# Fitting an antibody to the helices and strands of an EthD domain

This site asks a binder to cover methionines, valines and aromatic rings while also accommodating the glutamines and charged residues among them. The target is an EthD domain-containing protein from an Acidobacteriota bacterium, and the binder is an antibody Fv. Every structure and binding outcome here is computed, and none is measured.

Target sequence: MCYNHEKNNGGNIMYVIRNVFKCKPGKAKAAIDKFKAAHALMSDMNLGERILVDEVASFWTVVVEVTVDDLAAFGQAMQDRGSREDVQSAMSGYMDLVDSGYREVFRVA

Starting antibody: VH: QVQLVQSGAEVKKPGSSVKVSCKASGGTRNDDIISWVRQAPGQGLEWMGRIDIFFELINYAQKFQGRVTITADKSTSTAYMELSSLRSEDTAVYYCAREFDGGGIFLFLFGLEVWGQGTAVTVSS VL: DIQMTQSPSSLSASVGDRVTITCRASQSIYNKLSWYQQKPGKAPKLLIYAATKLQSGVPSRFSGSGSGTDFTLTITSLQPEDFATYYCQQSYSSPTTFGQGTKVEIK

In silico complex, binder last:
Amino acid sequence: MCYNHEKNNGGNIMYVIRNVFKCKPGKAKAAIDKFKAAHALMSDMNLGERILVDEVASFWTVVVEVTVDDLAAFGQAMQDRGSREDVQSAMSGYMDLVDSGYREVFRVA
Amino acid sequence: QVQLVQSGAEVKKPGSSVKVSCKASGGTRNDDIISWVRQAPGQGLEWMGRIDIFFELINYAQKFQGRVTITADKSTSTAYMELSSLRSEDTAVYYCAREFDGGGIFLFLFGLEVWGQGTAVTVSS
Amino acid sequence: DIQMTQSPSSLSASVGDRVTITCRASQSIYNKLSWYQQKPGKAPKLLIYAATKLQSGVPSRFSGSGSGTDFTLTITSLQPEDFATYYCQQSYSSPTTFGQGTKVEIK
């Protein structure tokens, strides 16, 4: 049996959402610039966003991590923010920089 | 590759309800976004709503608000669309489709990349 | 809601012709525009996403252009299998909406 019951008693459950982007060769910096611009537009959400790059991993990998305590509220916020003109403009062309990507979600133990 | 298989054709009376299923195979996970689109005979495409299965976010087209219910069962990788108070003008082919999620810190939807085969629903007295 | 208006509603063309279909959004949708092909009795098939990007497996004679409010689907050399109905769709805001369709018929 997992004994996480003791570790999680009385605490808020937190989630780490990792958006992993496999960028085209030489395009990681441009993608990072767009993600930083988009992050600035979300500064009021206090997401604790981190942008990671490959140190020892697949070349041209960029990871955007956020930590949240309410997945539904975060999902709604992303949907609402995604429709804003300033966000659309900041992220314009980012798909030309990325070959593929995926999302991972972890619960903080 | 992901395939979407829908339940079979249905014939319904006015005032009743229909529930159409959409089962994903080939690796559907808890992060799929499934839209429902219908097409009346000889007409164009009409979006009804969608569900983001992981975040449990549901959006309905205003036209169907109060009559459509979209749900999902993660354990069976199946989405459902139920339309109530059926009328003859609800006669259509109903499609489910997986949204192309562009990724990132924002949910950017780029269209419907995978479609189910369609479910014909006929509403007649 | 964002209205999507396609032009023309139908057209007749011959094999080998260059065909142009336009789609206009009632407000800016940036590049959040997709194009679909539908043949009778079949589900729609995604051709173009992000206004200009060709979906995998779609022939290079199909191309998309435009941004903002005005978008164009072009078929540079019409083939027999291209006679179908074409739809545009905006995915910028909810509710996502389709154009009314353009039927491409053999002349």
């Amino acid at each position: 049996m997992c004994y996480n019951h003791e570790k999680n008693n009385g605490g808020n459950i937190m989630y780490v959402i990792r958006n992993v982007f496999k960028c085209k060769p030489g395009k990681a910096k441009a993608a990072i610039d767009k993600f930083k611009a988009a992050h600035a537009l979300m500064s009021d959400m206090n997401l604790g966003e981190r942008i990671l790059v490959d140190e020892v991993a697949s070349f041209w990998t960029v990871v955007v991590e956020v930590t949240v305590d309410d997945l539904a509220a975060f999902g709604q916020a992303m949907q609402d923010r995604g429709s804003r003109e300033d966000v659309q403009s900041a992220m314009s062309g980012y798909m030309d920089l990325v070959d593929s990507g995926y999302r991972e979600v972890f619960r903080v133990a | 590759q992901v395939q979407l298989v829908q339940s079979g054709a249905e014939v319904k009376k006015p005032g009743s309800s229909v529930k159409v299923s959409c089962k994903a195979s080939g690796g559907t996970r808890n992060d799929d976004i499934i839209s429902w689109v219908r097409q009346a005979p000889g007409q164009g495409l009409e979006w009804m709503g969608r569900i983001d299965i992981f975040f449990e976010l549901i959006n309905y087209a205003q036209k169907f608000q109060g009559r459509v219910t979209i749900t999902a069962d993660k354990s069976t990788s199946t989405a459902y669309m139920e339309l109530s108070s059926l009328r003859s003008e609800d006669t259509a082919v109903y499609y489910c489709a997986r949204e192309f999620d562009g990724g990132g810190i924002f949910l950017f939807l780029f269209g419907l990349e995978v479609w189910g085969q369609g479910t014909a629903v006929t509403v007649s007295s | 809601d964002i209205q999507m208006t396609q032009s023309p509603s139908s057209l007749s063309a011959s094999v080998g012709d260059r065909v142009t279909i336009t789609c206009r959004a009632s407000q800016s949708i940036y590049n959040k525009l997709s194009w679909y092909q539908q043949k009778p009795g079949k589900a729609p098939k995604l051709l173009i996403y992000a206004a200009t990007k060709l979906q995998s497996g779609v022939p290079s004679r199909f191309s998309g252009s435009g941004s903002g409010t005005d978008f164009t689907l072009t078929i540079t050399s019409l083939q027999p299998e291209d006679f179908a109905t074409y739809y545009c769709q905006q995915s910028y805001s909810s509710p996502t909406t389709f154009g009314q369709g353009t039927k491409v018929e053999i002349k």

Residues are numbered sequentially along each chain. Each step makes one or two substitutions in the parent sequence, the best design up to that point, and is compared with it.

## CDR-H3, CDR-H1 and the light-chain edge

Step 1 pairs heavy-chain G104A and F108A, and predicted binding goes down. In the parent, G104 only grazes target N19, F21 and R103, whereas F108 lies against target G82, V87, M91 and Y94. The variant cannot be docked with confidence. Losing a ring from that hydrophobic patch is a plausible cause, but the methyl group added at 104 may contribute too.

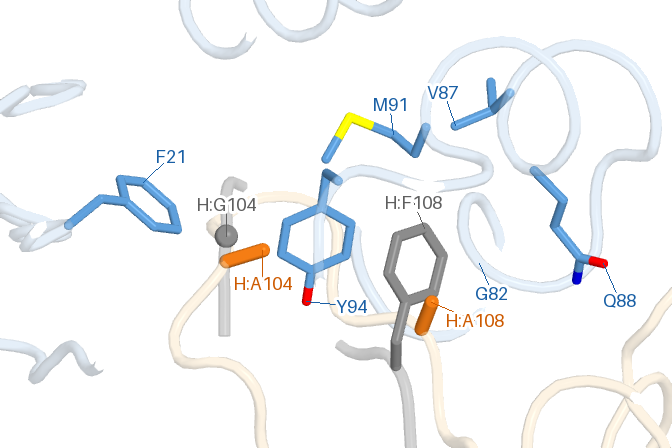
Heavy-chain G104A and F108A near target F21, V87, M91 and Y94, with old side chains gray, new ones orange and target residues blue. Dashes in these pictures mark polar contacts in a single prediction; the text follows the consensus of the predictions, so the two can differ.

In step 2, light-chain K32T is expected to leave the antibody far less able to bind. This CDR-L1 lysine hydrogen-bonds to target Q88, and with threonine no reliable binding arrangement emerges. Threonine is both shorter and uncharged, so either reach or charge could be what is missing.

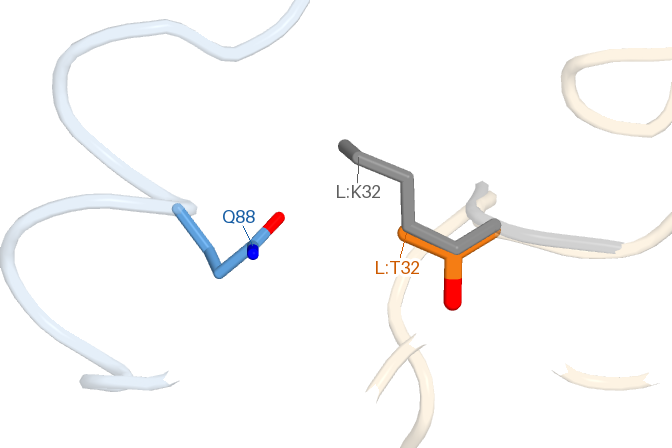
Light-chain K32T beside target Q88, with the variant laid onto the parent's pose.

Bearing heavy-chain G103N, the step 3 antibody binds with about the same predicted strength. The glycine's backbone hydrogen bond to target Y94 gives way to asparagine bonds with the backbone of target V20 and Y102, plus packing against F21, G101 and Y102. The gains and losses may simply cancel, and the parent sequence is kept.

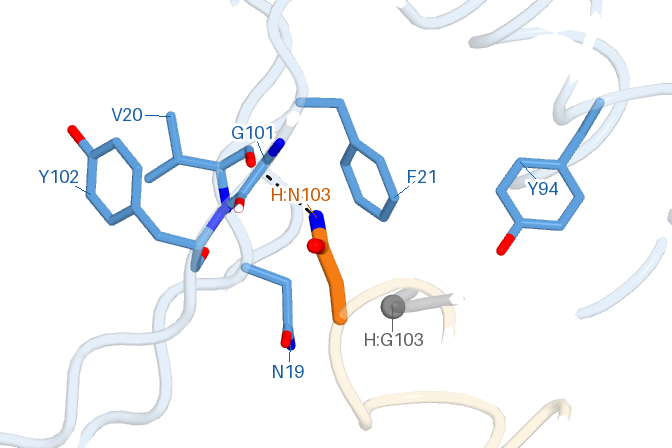
Heavy-chain G103N among target V20, F21, Y94, G101 and Y102.

Step 4 combines heavy-chain D31N and light-chain Y30F, which seem to help binding in the model. D31 has no stable contact, while the asparagine, whose amide can donate a hydrogen bond, engages the backbone of target R103. Light-chain F30 keeps the tyrosine's packing on target E85 and Q88 but lets go of S89.

CDR-H3 also adjusts: heavy-chain I105 trades target V64 for H39, F110 picks up target Y94, and G103 loses its bond to that tyrosine. Neither substitution can be credited alone, and both enter the parent sequence.

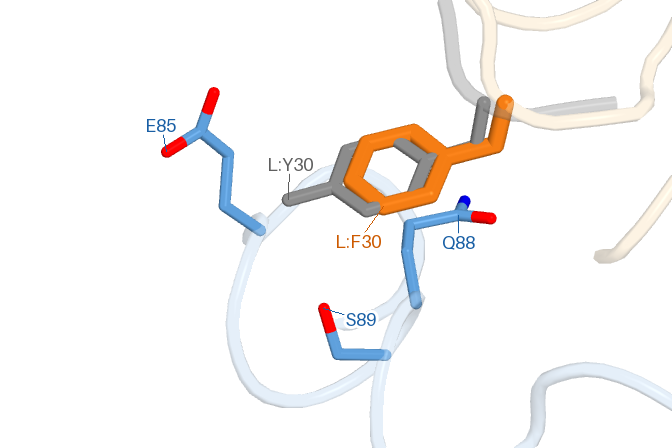
Light-chain Y30F against target E85, Q88 and S89.

## CDR-H2 and the contacts with target R103 and Q88

Swapping in heavy-chain F55Y and D101S at step 5 gives a much weaker predicted binder. F55 sits on target L71, F74, G75 and M78, and the tyrosine keeps the first three but exchanges M78 for R103. Serine cannot replace the salt bridge from D101 to target R103, and heavy-chain G104 loses its backbone bond to that arginine as well. The broken ion pair is a likely cost, though a hydroxyl on the hydrophobic patch could be another.

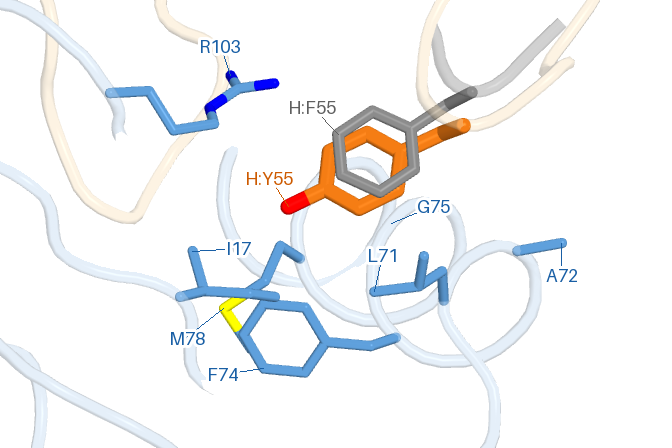
Heavy-chain F55Y beside target L71, F74, G75, M78 and R103.

With heavy-chain G103F in step 6, predicted binding goes up. The glycine now only brushes target F21, Y94 and R103, while the phenylalanine rests on target G101. A glycine in a strand leaves the backbone exposed, which may offer a flat seat for a ring. F103 joins the parent sequence.

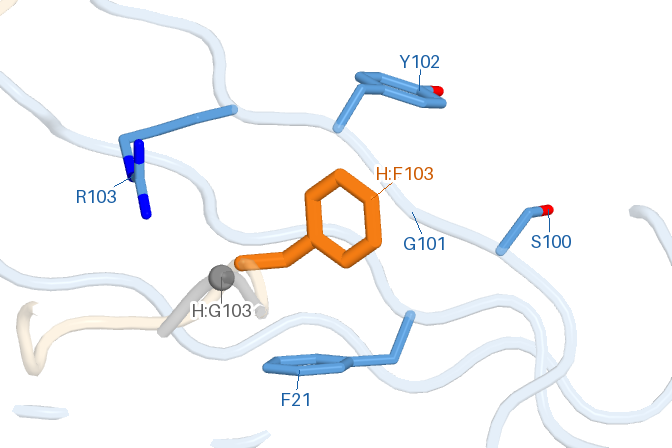
Heavy-chain G103F near target F21, S100, G101, Y102 and R103.

The heavy-chain F54H variant of step 7 is predicted to be far less able to bind. F54 packs against target V105, whereas histidine makes only glancing contact with V105, L71 and R103. Heavy-chain F55 gains target I17, and I105 loses target F74. The smaller, more polar ring is probably a poor match for this aliphatic surface.

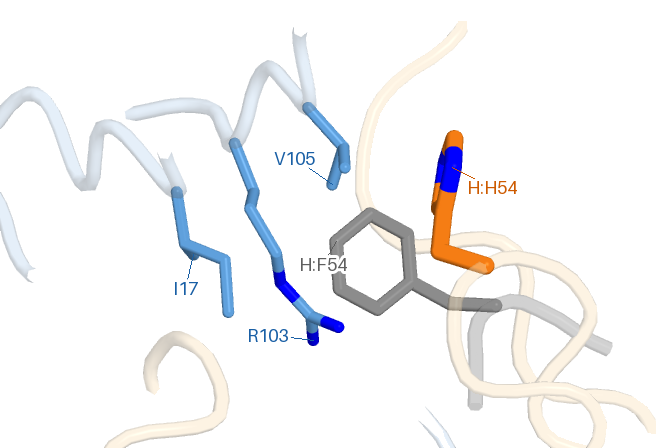
Heavy-chain F54H near target I17, R103 and V105.

Carrying light-chain K32D in step 8, the antibody binds much less strongly in the model. Aspartate still hydrogen-bonds to target Q88, so that bond alone does not account for the lysine's value. Elsewhere, heavy-chain N31 and F55 gain packing on target R103 and I17 respectively, and I105 loses target F74. Taken with threonine, this suggests a need for length or positive charge, the latter plausible on a face bearing target E85 and D96.

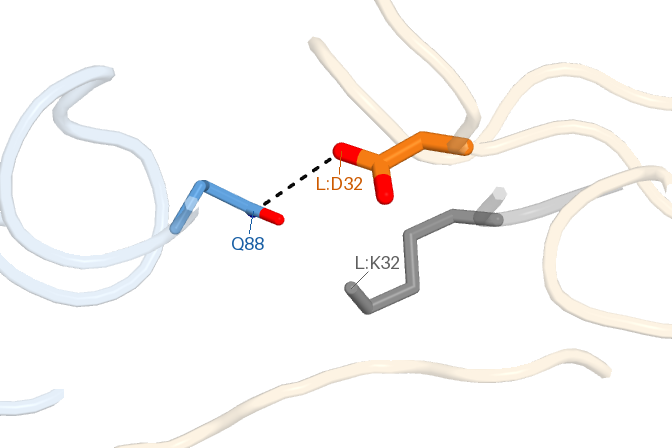
Light-chain K32D beside target Q88.

## CDR-H3 between the helices and the strands

Step 9 brings heavy-chain G102K and F108L, which appear to hurt predicted binding badly. Lysine keeps the glycine's backbone bond to target Y94 and adds packing on M95. Leucine, however, retains only target M91 from the ring's contacts with G82, Q88, M91 and Y94. Heavy-chain F103 gains target Y94, and I105 loses target F74. As in step 1, a smaller residue at 108 is suspect, but again it does not come alone.

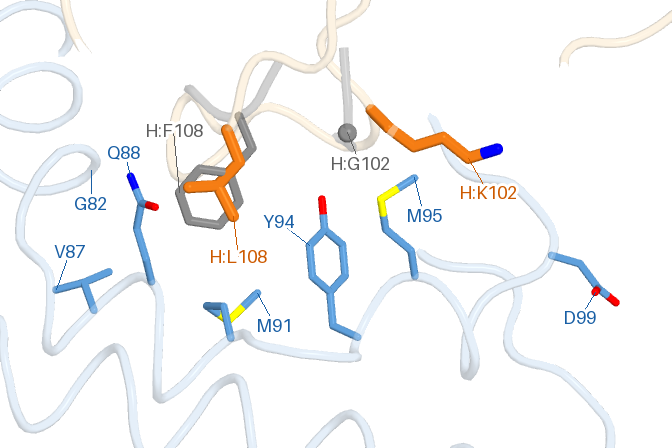
Heavy-chain G102K and F108L with target G82, Q88, M91, Y94 and M95.

Putting in heavy-chain F103A at step 10 leaves a far weaker predicted binder. Alanine still touches target G101, but other heavy-chain contacts go: the D101 salt bridge to target R103, I105 on target F74 and L107 on target Q79. The ring may therefore help brace the whole loop.

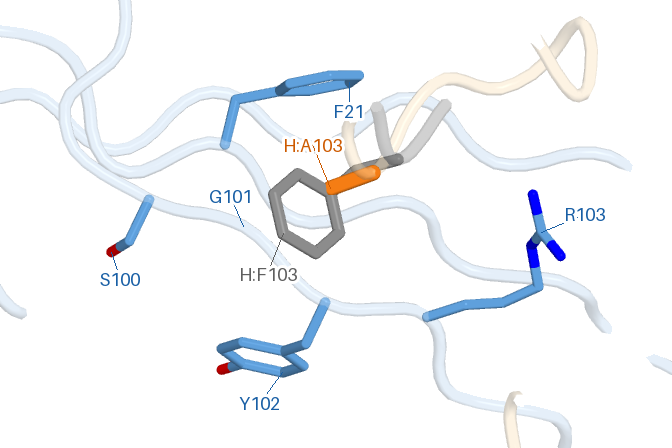
Heavy-chain F103A near target F21, G101 and R103.

For heavy-chain F103L in step 11, computed binding falls, though less steeply than with alanine. Leucine extends the packing from target G101 to F21, Y102 and R103 and makes a backbone bond to Y94, while heavy-chain I105 loses target F74. The wider contact does not explain the decline. Perhaps a flat ring seats the loop better than a branched chain does.

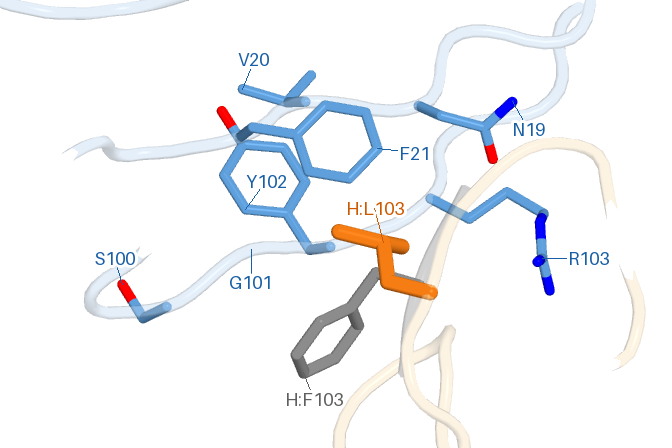
Heavy-chain F103L among target F21, G101, Y102 and R103.

In step 12, heavy-chain G102D is expected to make the antibody less able to bind. The glycine's backbone bond to target Y94 is replaced by an aspartate hydrogen bond and packing on the same residue. Those contacts reveal no obvious defect, but the loop may depend on glycine's conformational freedom.

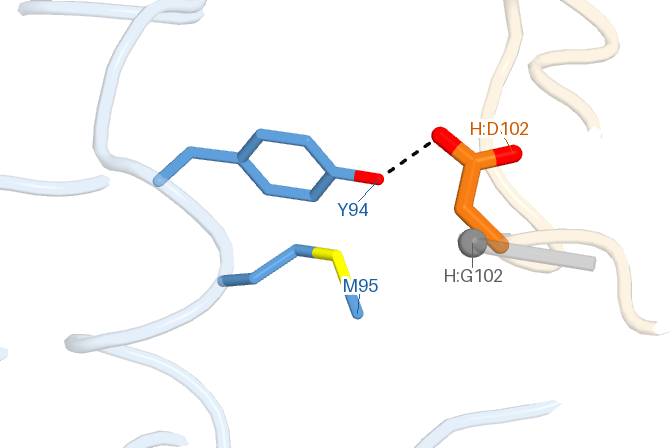
Heavy-chain G102D beside target Y94 and M95.

With heavy-chain G104H in step 13, the antibody is predicted to bind less strongly. Histidine preserves the glycine's backbone bond to target R103 and reaches target F21, F35 and M91, while heavy-chain L107 gains target G75. Burying a polar ring among hydrophobic residues could cost more than the packing returns.

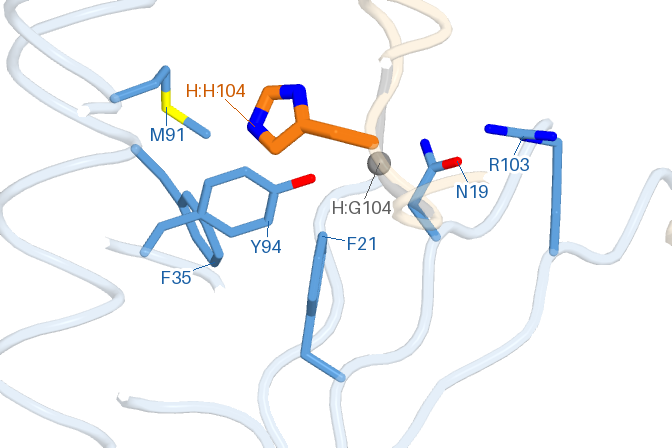
Heavy-chain G104H among target F21, F35, M91 and R103.

Heavy-chain G104W, in step 14, also seems to hurt binding in the model. Tryptophan keeps the backbone bond to target R103 and packs on F21, F35, H39, V64 and M91. Heavy-chain F55 gains target I17, but F106 loses target M91. Since a more hydrophobic ring also falls short, polarity is unlikely to be the whole story, and a rigid ring in this pocket may crowd the rest of the loop.

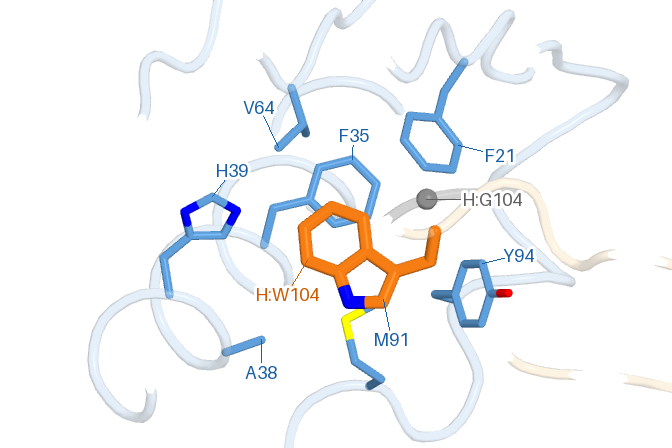
Heavy-chain G104W among target F21, F35, H39, V64 and M91.

## Around target R103, M95 and Q79

Introducing heavy-chain N31Q at step 15 yields a stronger predicted binder. In the current parent, the asparagine only skims target R103. Glutamine hydrogen-bonds to that residue's backbone and packs against it, and heavy-chain F108 gains target V87. The extra methylene probably gives the amide the reach it needs, and Q31 is carried forward.

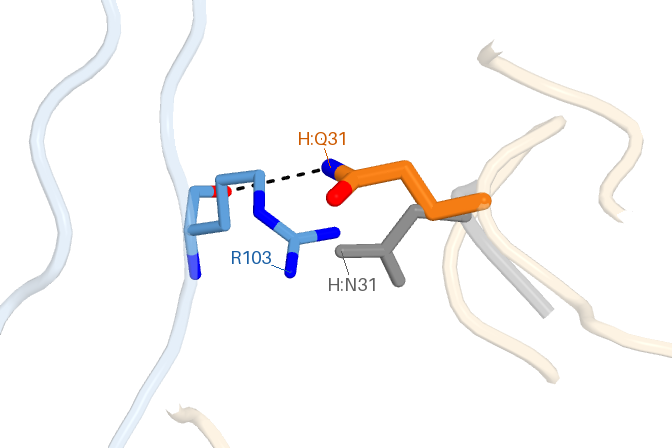
Heavy-chain N31Q beside target R103.

With heavy-chain G104R in step 16, predicted binding stays about where it is. The backbone bond moves from target R103 to N19, and the new arginine packs against target R103 despite their like charges. Packing may offset repulsion, and a flexible chain can apparently avoid the pocket that the two rings enter. The parent sequence keeps its glycine.

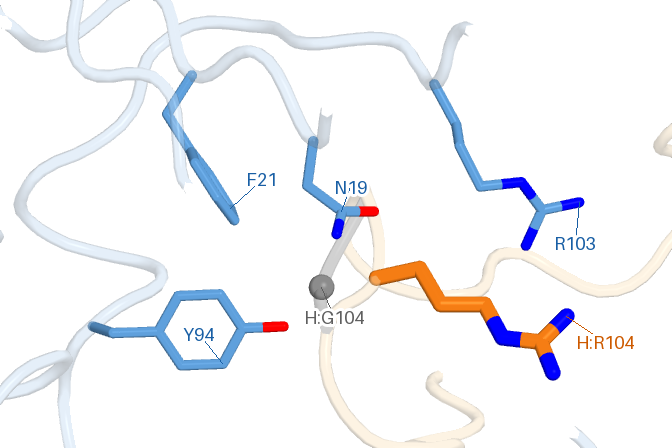
Heavy-chain G104R near target N19, F21, Y94 and R103.

The step 17 variant, heavy-chain G102K with L107P, is computed to be less able to bind. Lysine packs on target M95, but the backbone bond to Y94 is lost. Proline keeps the leucine's contact with target Q79 and adds M78. Further off, heavy-chain F108 loses target V87, light-chain F30 loses target Q88, and light-chain Y92 loses its bond to the target S83 backbone. This suggests a shifted loop, for which either substitution could be responsible.

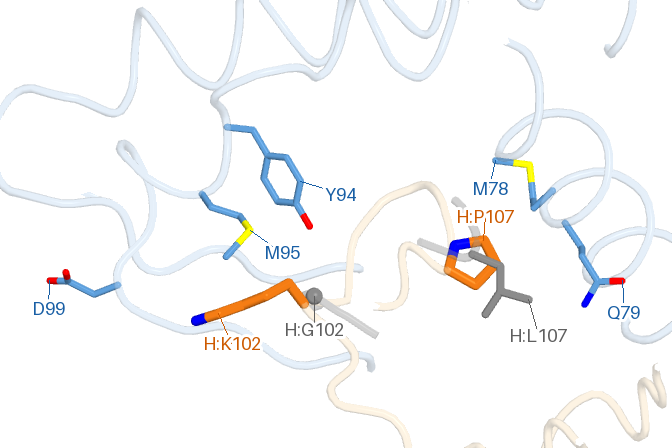
Heavy-chain G102K and L107P with target M78, Q79, Y94 and M95.

## The whole interface

The best design is the one from step 15, with heavy-chain D31Q and G103F and light-chain Y30F relative to the start. It is predicted to bind far better than the starting antibody, and its interface is modelled with confidence.

Final antibody: VH: QVQLVQSGAEVKKPGSSVKVSCKASGGTRNQDIISWVRQAPGQGLEWMGRIDIFFELINYAQKFQGRVTITADKSTSTAYMELSSLRSEDTAVYYCAREFDGFGIFLFLFGLEVWGQGTAVTVSS VL: DIQMTQSPSSLSASVGDRVTITCRASQSIFNKLSWYQQKPGKAPKLLIYAATKLQSGVPSRFSGSGSGTDFTLTITSLQPEDFATYYCQQSYSSPTTFGQGTKVEIK

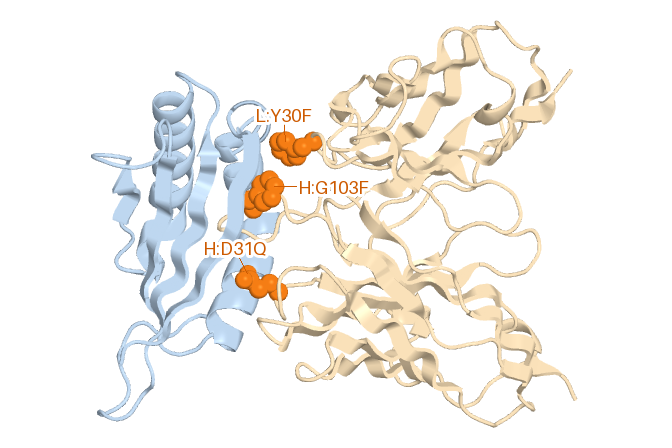
The final complex, with the target pale blue, the antibody pale orange and side chains that differ from the start shown as orange spheres.

The predictions favor an aromatic heavy-chain surface: F54 on target L71 and V105, F103 over target F21 and G101, and F55, F106, F108 and F110 along the helices. The support is direct at 54 and 103. F55 and F108 change only in paired substitutions, and the case for F106 and F110 rests on contacts alone.

Around those rings, they favor polar groups with the right reach and charge. Target R103 is met by heavy-chain Q31, the D101 carboxylate and the G104 backbone. Target Q88 is met by light-chain K32, with F30 and Y92 alongside, and light-chain K53 pairs with target D96.

The models argue against shrinking heavy-chain F54 or F103 and against a short neutral or acidic residue at light-chain 32. Glycine remains the preferred choice at heavy-chain 102, while 104 tolerates arginine but fares worse with histidine or tryptophan, even though those rings touch more of the target.